# A nanobody against FlgN

Our target was the FlgN protein from Eubacteriales: MRERYIRELLSAVTAEVQKKYCSMNEVYRLTKELGEGLSNDDKLVVHMMLEMRGKELEKMKDCDICIERLIPGASEDIREKLHVALKGTVPGHVIDEKESAMWKQITDTTLATKRIWKQTVEVDRVLSRRLAGSDSYYCQAKEPSGLQTGL

Our starting nanobody, numbered sequentially like the target: QVQLQESGGGLVQAGGSLRLSCAASGRSLSTYAIGWFRQAPGKEREFVATIRWSDGSTYYTDSVKGRFTISRDNAKNTVYLQMNSLKPDDTAVYYCAAQYAIGTIPRNSLRYAYWGQGTQVTVSS

A model of the two together, with the target as the first chain:
Amino acid sequence: MRERYIRELLSAVTAEVQKKYCSMNEVYRLTKELGEGLSNDDKLVVHMMLEMRGKELEKMKDCDICIERLIPGASEDIREKLHVALKGTVPGHVIDEKESAMWKQITDTTLATKRIWKQTVEVDRVLSRRLAGSDSYYCQAKEPSGLQTGL
Amino acid sequence: QVQLQESGGGLVQAGGSLRLSCAASGRSLSTYAIGWFRQAPGKEREFVATIRWSDGSTYYTDSVKGRFTISRDNAKNTVYLQMNSLKPDDTAVYYCAAQYAIGTIPRNSLRYAYWGQGTQVTVSS
């Protein structure tokens, strides 16, 4: 009973974390294509890439919302483990081998998504410097610690 | 997906004040940077100010620094531009624009995906 419930919950969270990872890869690809559009002075391509990237970022936010809806149904112990795992740290004190593997999958996928996010931010920063050098003032915003909504 | 509507434009005498509003609908602004741009007749659209919603970081073009203040109201999903000490050179159509905040906040209009319709500000001498 408890093991089945936990496995069903972790399976649902895993599905959302994997969808977020897939969209994160698309955001990275689209950010690079945005850079090519800017280099070619192709305003239509630039606009299309910004719109497509925005849609993928919205999918990532929707994944976070879906996960947040799953958390209140979990026990306090599981909620604490989810908070740790969704920040990229494997939760401790998991004895069941199948459950431990599910936590690792959530954690590993979260870390992979965070790494691609950091790579994407660096590409985007380079693009911002190129535009500022040609057209207008460079924005002096501090680098964000991640997605503002927990992406 | 994000829809932006500007309001608060009008005619004001030099030295006066005006507050522009940018109301967002369709999506929360929580993951966006919101910028104000302006375009005077016969000139290119130029950056005025921006705010990153998540942390409230703000940036201004030099010509408005110290006179304009950008702010946000989470409850109303709205960004404001308070314009003080207005000059005839501030006369323009003011546009609100939004961009998903990934890294640095761009100041080039090409980097903003969502735009409002604009609101006219006229500063008479």

Every structure and outcome here is a model prediction, and experiments might show otherwise.

## The CDR3 loop

We began with T104R in the binder's CDR3, which made no difference to predicted binding. Thr104 had rested against the target's Arg125 and hydrogen-bonded to its Ser128. Arginine lost that bond and formed a salt bridge with the target's Glu143, but brought positive charge close to Arg125. The gains and costs perhaps cancelled, and the starting design remained the baseline.

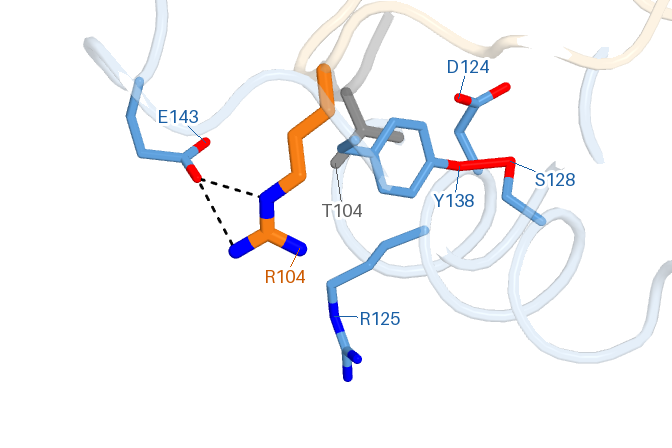
T104R beside the target's Arg125, Ser128 and Glu143, with the old side chain gray, the new one orange and target residues blue. These views use one predicted model apiece and draw its polar contacts as dashes; the text counts only contacts that most of the models share.

The I102Y variant, also in CDR3, performed worse than the baseline in the predictions. Ile102 had nestled among the target's Arg53, Leu57, Trp117, Val121 and Asp124. With tyrosine, the binder could not be placed reliably, suggesting that the ring was too bulky for this pocket.

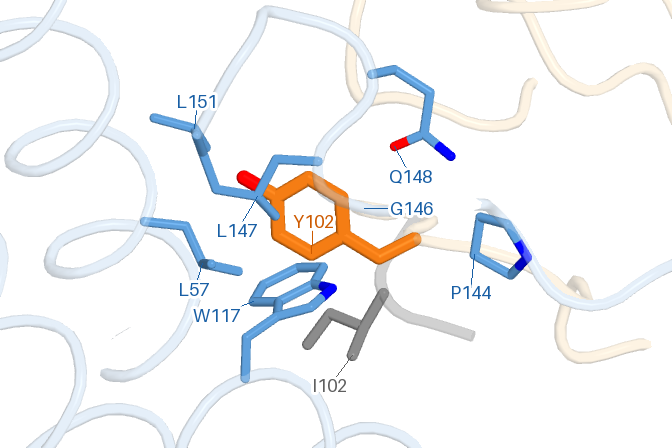
I102Y, overlaid on the baseline's pose, with the target's Leu57 and Trp117.

Introducing R111N further along the loop brought a decline in predicted binding. Arg111 had formed a salt bridge with the target's Asp124 and a hydrogen bond with its Ser128, despite the like charge of its Arg53 nearby. Asparagine gave no dependable binding position, perhaps because it was too short to fill the site.

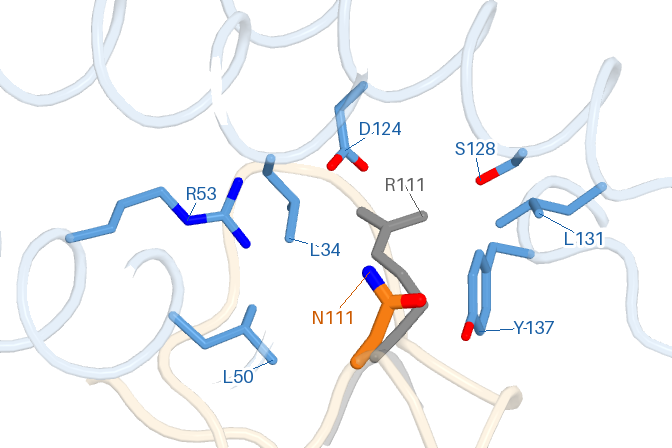
R111N with the target's Arg53, Asp124 and Ser128.

## Across the binding loops

In CDR1, R27H had no predicted effect on binding. Histidine kept the arginine's contact with the target's Glu58 but lost its salt bridge to Asp62, and the binder shifted. That bridge seemed dispensable, though we stayed with the baseline.

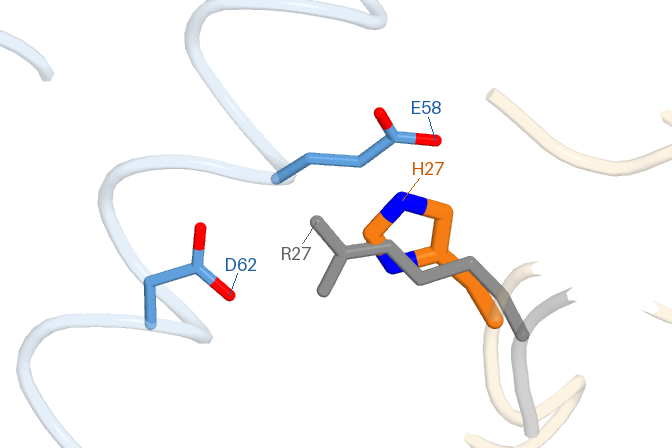
R27H with the target's Glu58 and Asp62.

Next came a binder carrying R27F in CDR1 with I102Y and N108F in CDR3, which was predicted to underperform the baseline. Asn108 had made no lasting contact, and the variant's placement was too uncertain to read new ones. I102Y had been unfavorable alone, so we could not judge either phenylalanine.

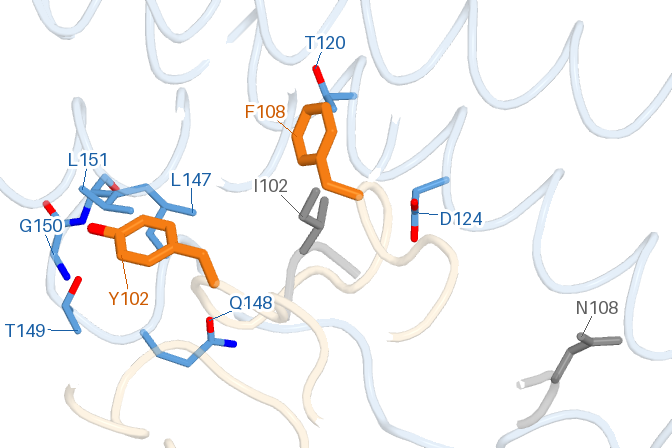
I102Y and N108F, overlaid on the baseline's pose, with the target's Thr120, Asp124 and Leu147 to Leu151.

With Y59V in CDR2 and G103N and R111H in CDR3, predicted binding was diminished. Tyr59 had lacked a stable contact, Gly103 had only grazed the target's Val121 and Asp124, and Arg111 had bridged to that aspartate. No convincing complex emerged, and we could not apportion the loss.

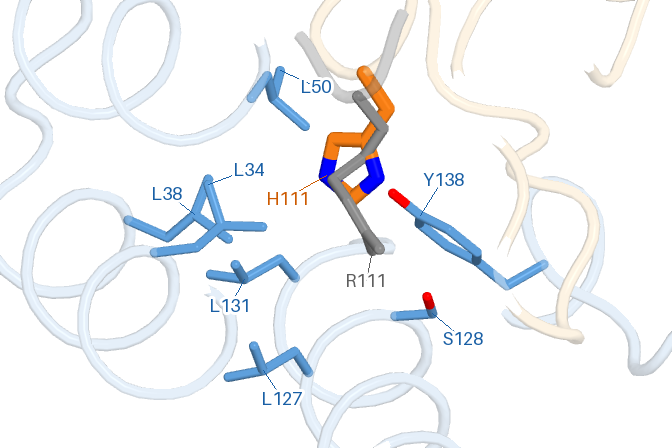
R111H with the target's Leu38, Leu127, Ser128 and Leu131.

Combining S30R in CDR1, Y59G in CDR2 and R111N made the modelled binding worse. Ser30 had merely brushed the target's Lys61 and Gln148, and the variant's contacts were unresolved. R111N alone had already lowered predicted binding, so it may have sufficed here.

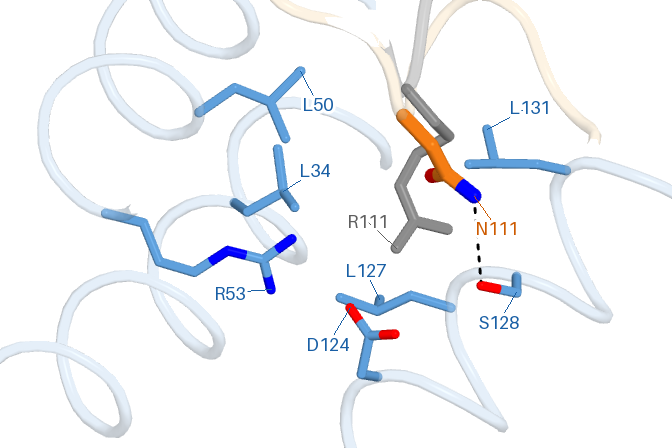
R111N with the target's Arg53, Asp124, Ser128 and Leu131.

## Around the target's Glu58 and Lys61

The T31D variant, in CDR1, was predicted to perform far better than the baseline. Thr31 had only skimmed the target's Lys61 and Gln148, whereas aspartate formed a salt bridge with the lysine. A complementary charge had apparently turned a passing contact into an anchor. This became our baseline.

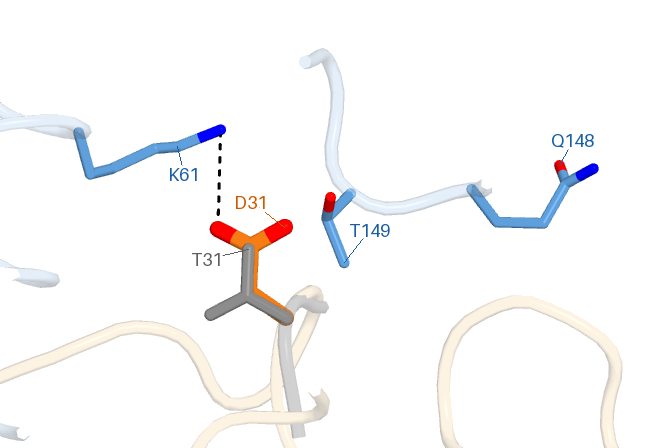
T31D with the target's Lys61, Gln148 and Thr149.

Introducing Y100W in CDR3 gave an improvement in predicted binding. Like tyrosine, tryptophan lay against the target's Leu57 and Glu58, but the binder shifted. Its Tyr32 lost a hydrogen bond to Glu58, while its Thr104 and Ile105 settled against the target's Ser128 and Tyr137, respectively. The broader ring may have seated the loop better, and we carried it forward.

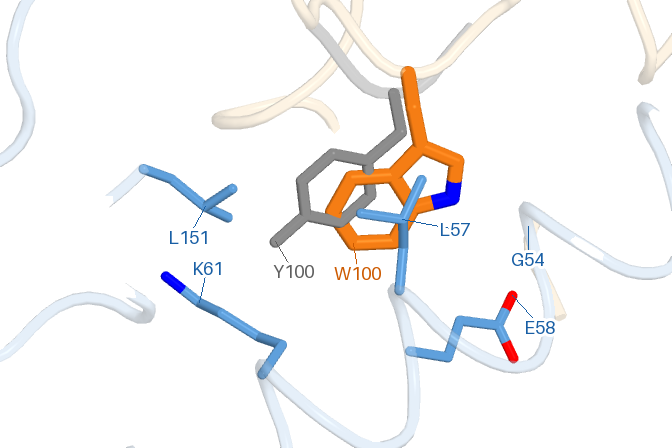
Y100W with the target's Gly54, Leu57, Glu58 and Lys61.

## The hydrophobic sites under CDR3

For R111W, the prediction was no effect on binding. Tryptophan gave up the arginine's bonds to the target's Asp124 and Ser128, kept its contact with Leu131, and added the target's Leu38 and Leu127. The binder moved, bringing its Leu110 onto the target's Val46 but undoing the new Thr104 and Ile105 contacts. Hydrophobic burial seemed able to replace the salt bridge. The baseline stood.

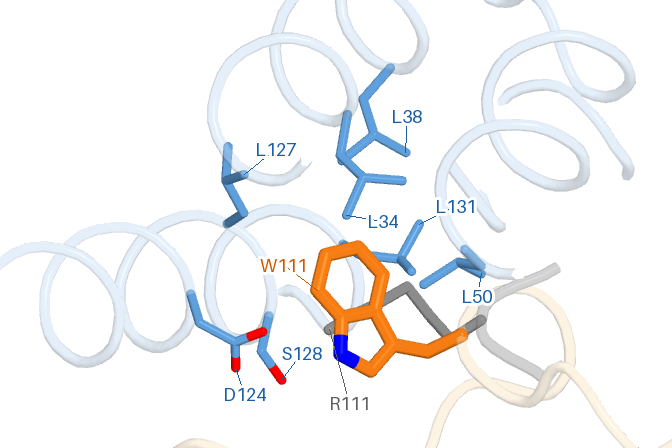
R111W with the target's Leu38, Asp124, Leu127 and Leu131.

A binder carrying I102L matched the baseline in predicted binding. Leucine occupied the same pocket, losing only the contact with the target's Val121. Either branched aliphatic side chain seemed to fit, and we kept isoleucine in the baseline.

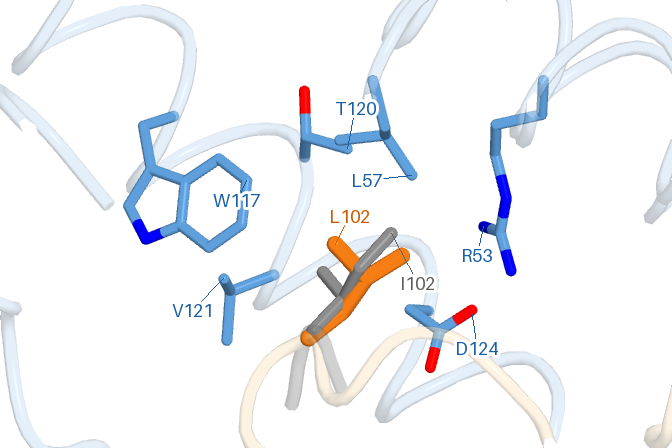
I102L with the target's Arg53, Leu57, Trp117, Val121 and Asp124.

## CDR2 and its neighboring loops

With S54K in CDR2, predicted binding was preserved. Serine had lightly met the target's Lys142, and after the binder shifted, lysine made an equally faint contact with the target's Gly146. The position looked peripheral, and we left the baseline alone.

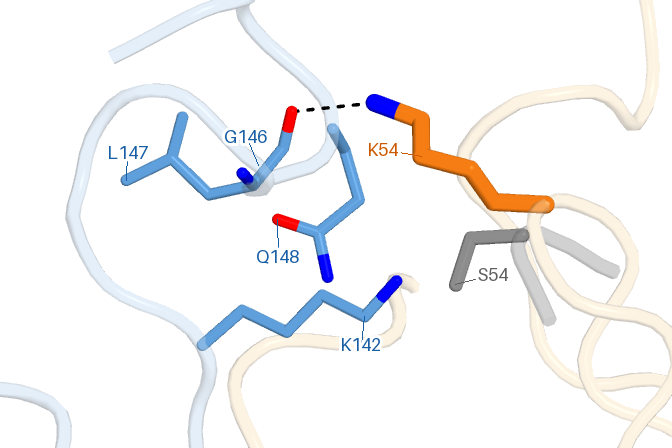
S54K with the target's Lys142 and Gly146.

Combining S54K with I102Y and G103I in CDR3 made predicted binding far worse. Gly103 had sat lightly between the target's helix at Val121 and its loop at Cys139, and the variant found no trustworthy placement. Since S54K alone was neutral, crowding by the enlarged CDR3 residues was a plausible cause.

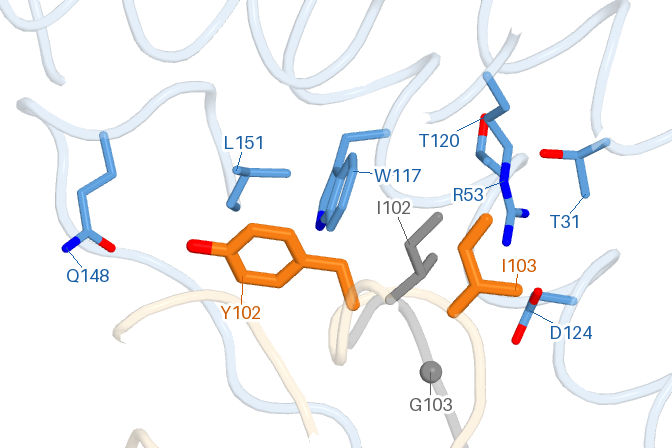
I102Y and G103I, overlaid on the baseline's pose, with the target's Arg53, Trp117, Thr120 and Asp124.

The variant with R27H in CDR1 and S54G and Y59L in CDR2 performed worse than the baseline in the modelling. His27 hydrogen-bonded to the target's Glu58 but lacked the bridge to Asp62, and Gly54 made no lasting contact. Tyr59 had by now come to rest on the target's Tyr137, a contact that both Leu59 and the binder's Ile105 lost. Less support there may have mattered, though no change was isolated.

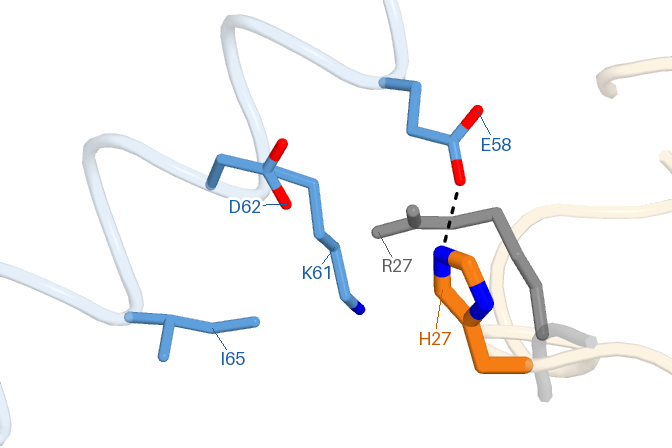
R27H with the target's Glu58, Lys61 and Asp62.

Introducing D31W in CDR1 with T50W and R52H in CDR2 brought a steep decline in predicted binding. Trp31 still touched the target's Lys61 but could not pair with its charge. The binder's position 50 stayed out of steady contact, and His52 lost the arginine's slight contact with the target's Cys139 and Gln140. Given what T31D had done, the missing salt bridge probably contributed.

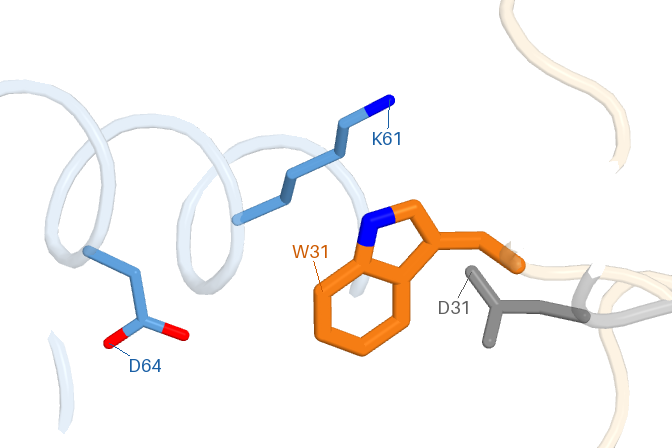
D31W with the target's Lys61 and Asp64.

## CDR3 and the target's loop around Cys139

Together, A101D, I102L and R111W in CDR3 were predicted to be favorable for binding. Asp101, like alanine, made no stable contact. Leu102 stayed against the target's Arg53, Trp117 and Asp124, while Trp111 traded the salt bridge for contact with the target's Leu38, Leu127, Ser128 and Leu131.

Elsewhere, the binder's Thr104 lost its hydrogen bond, but its Asp31 gained a salt bridge to the target's Lys142, and its Gly103 formed a backbone hydrogen bond with the target's Cys139. I102L and R111W had each been neutral alone and A101D was never tried alone, so the credit belonged to the combination. It became the baseline.

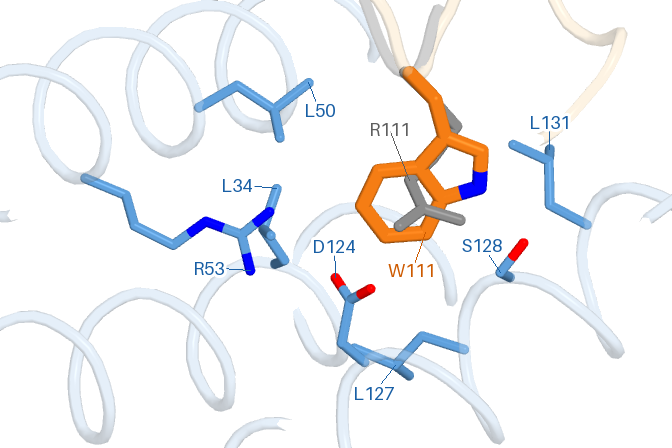
R111W with the target's Arg53, Leu127, Ser128 and Leu131.

A binder carrying S30I in CDR1 with L102S and I105L in CDR3 was predicted to underperform the baseline badly. Ile30 lost the serine's backbone hydrogen bond to the target's Lys142. Ser102 hydrogen-bonded to the target's Asp124 but let go of Arg53 and Trp117. Leu105 still touched the target's Tyr137, without the isoleucine's backbone bond. An underfilled pocket and a looser hold on the loop could both have contributed.

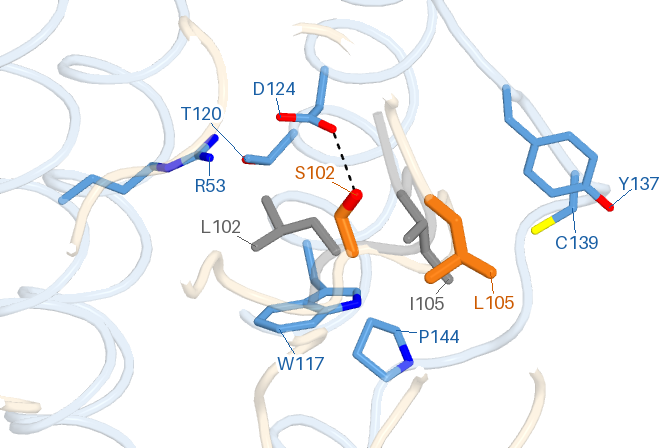
L102S and I105L with the target's Arg53, Trp117, Asp124 and Tyr137.

With G103P in CDR3, predicted binding was greatly diminished. Proline pressed against the target's Val121 and Ala141, but the glycine's backbone hydrogen bond to Cys139 was gone. Proline has no amide hydrogen to donate and restricts the backbone, either of which could explain the loss. We kept glycine.

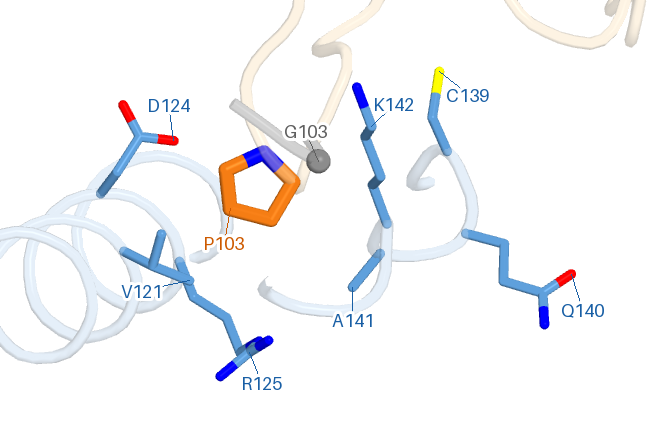
G103P with the target's Val121, Cys139 and Ala141.

## The whole interface

The best design carried T31D, Y100W, A101D, I102L and R111W, and was predicted to bind far better than the start, with a confidently modelled interface.

Its sequence was: QVQLQESGGGLVQAGGSLRLSCAASGRSLSDYAIGWFRQAPGKEREFVATIRWSDGSTYYTDSVKGRFTISRDNAKNTVYLQMNSLKPDDTAVYYCAAQWDLGTIPRNSLWYAYWGQGTQVTVSS

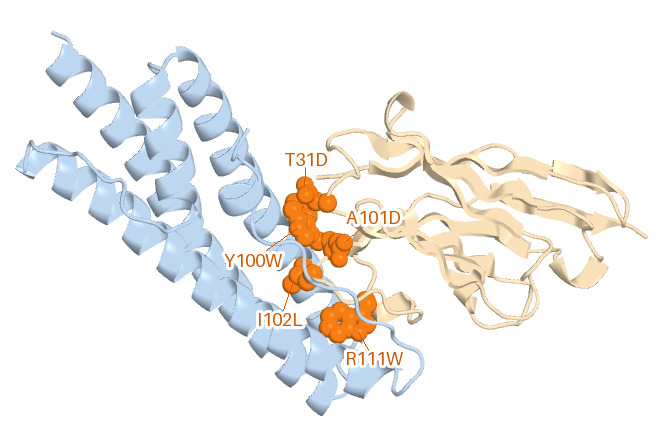
The final complex, with the target pale blue, the binder pale orange and the side chains that differ from the start as orange spheres.

So what did this target want? The predictions favored an acidic residue at binder position 31, facing the target's Lys61 and Lys142, and a broad aromatic ring at 100, over its Leu57 and Glu58. They favored isoleucine or leucine at 102, beside the target's Trp117. At 111 they accepted a large side chain, either arginine pairing with the target's Asp124 or tryptophan lying among its leucines. The binder's Gly103 and Ile105 held the target's loop at Cys139 and Tyr137 through backbone hydrogen bonds, while positions 27, 54 and 104 tolerated the single changes tried.

The predictions argued against tyrosine at 102, proline at 103 and asparagine at 111. Less certainly, because these came in combinations, they also disfavored serine at 102, larger side chains at 103 and losing the charge at 31.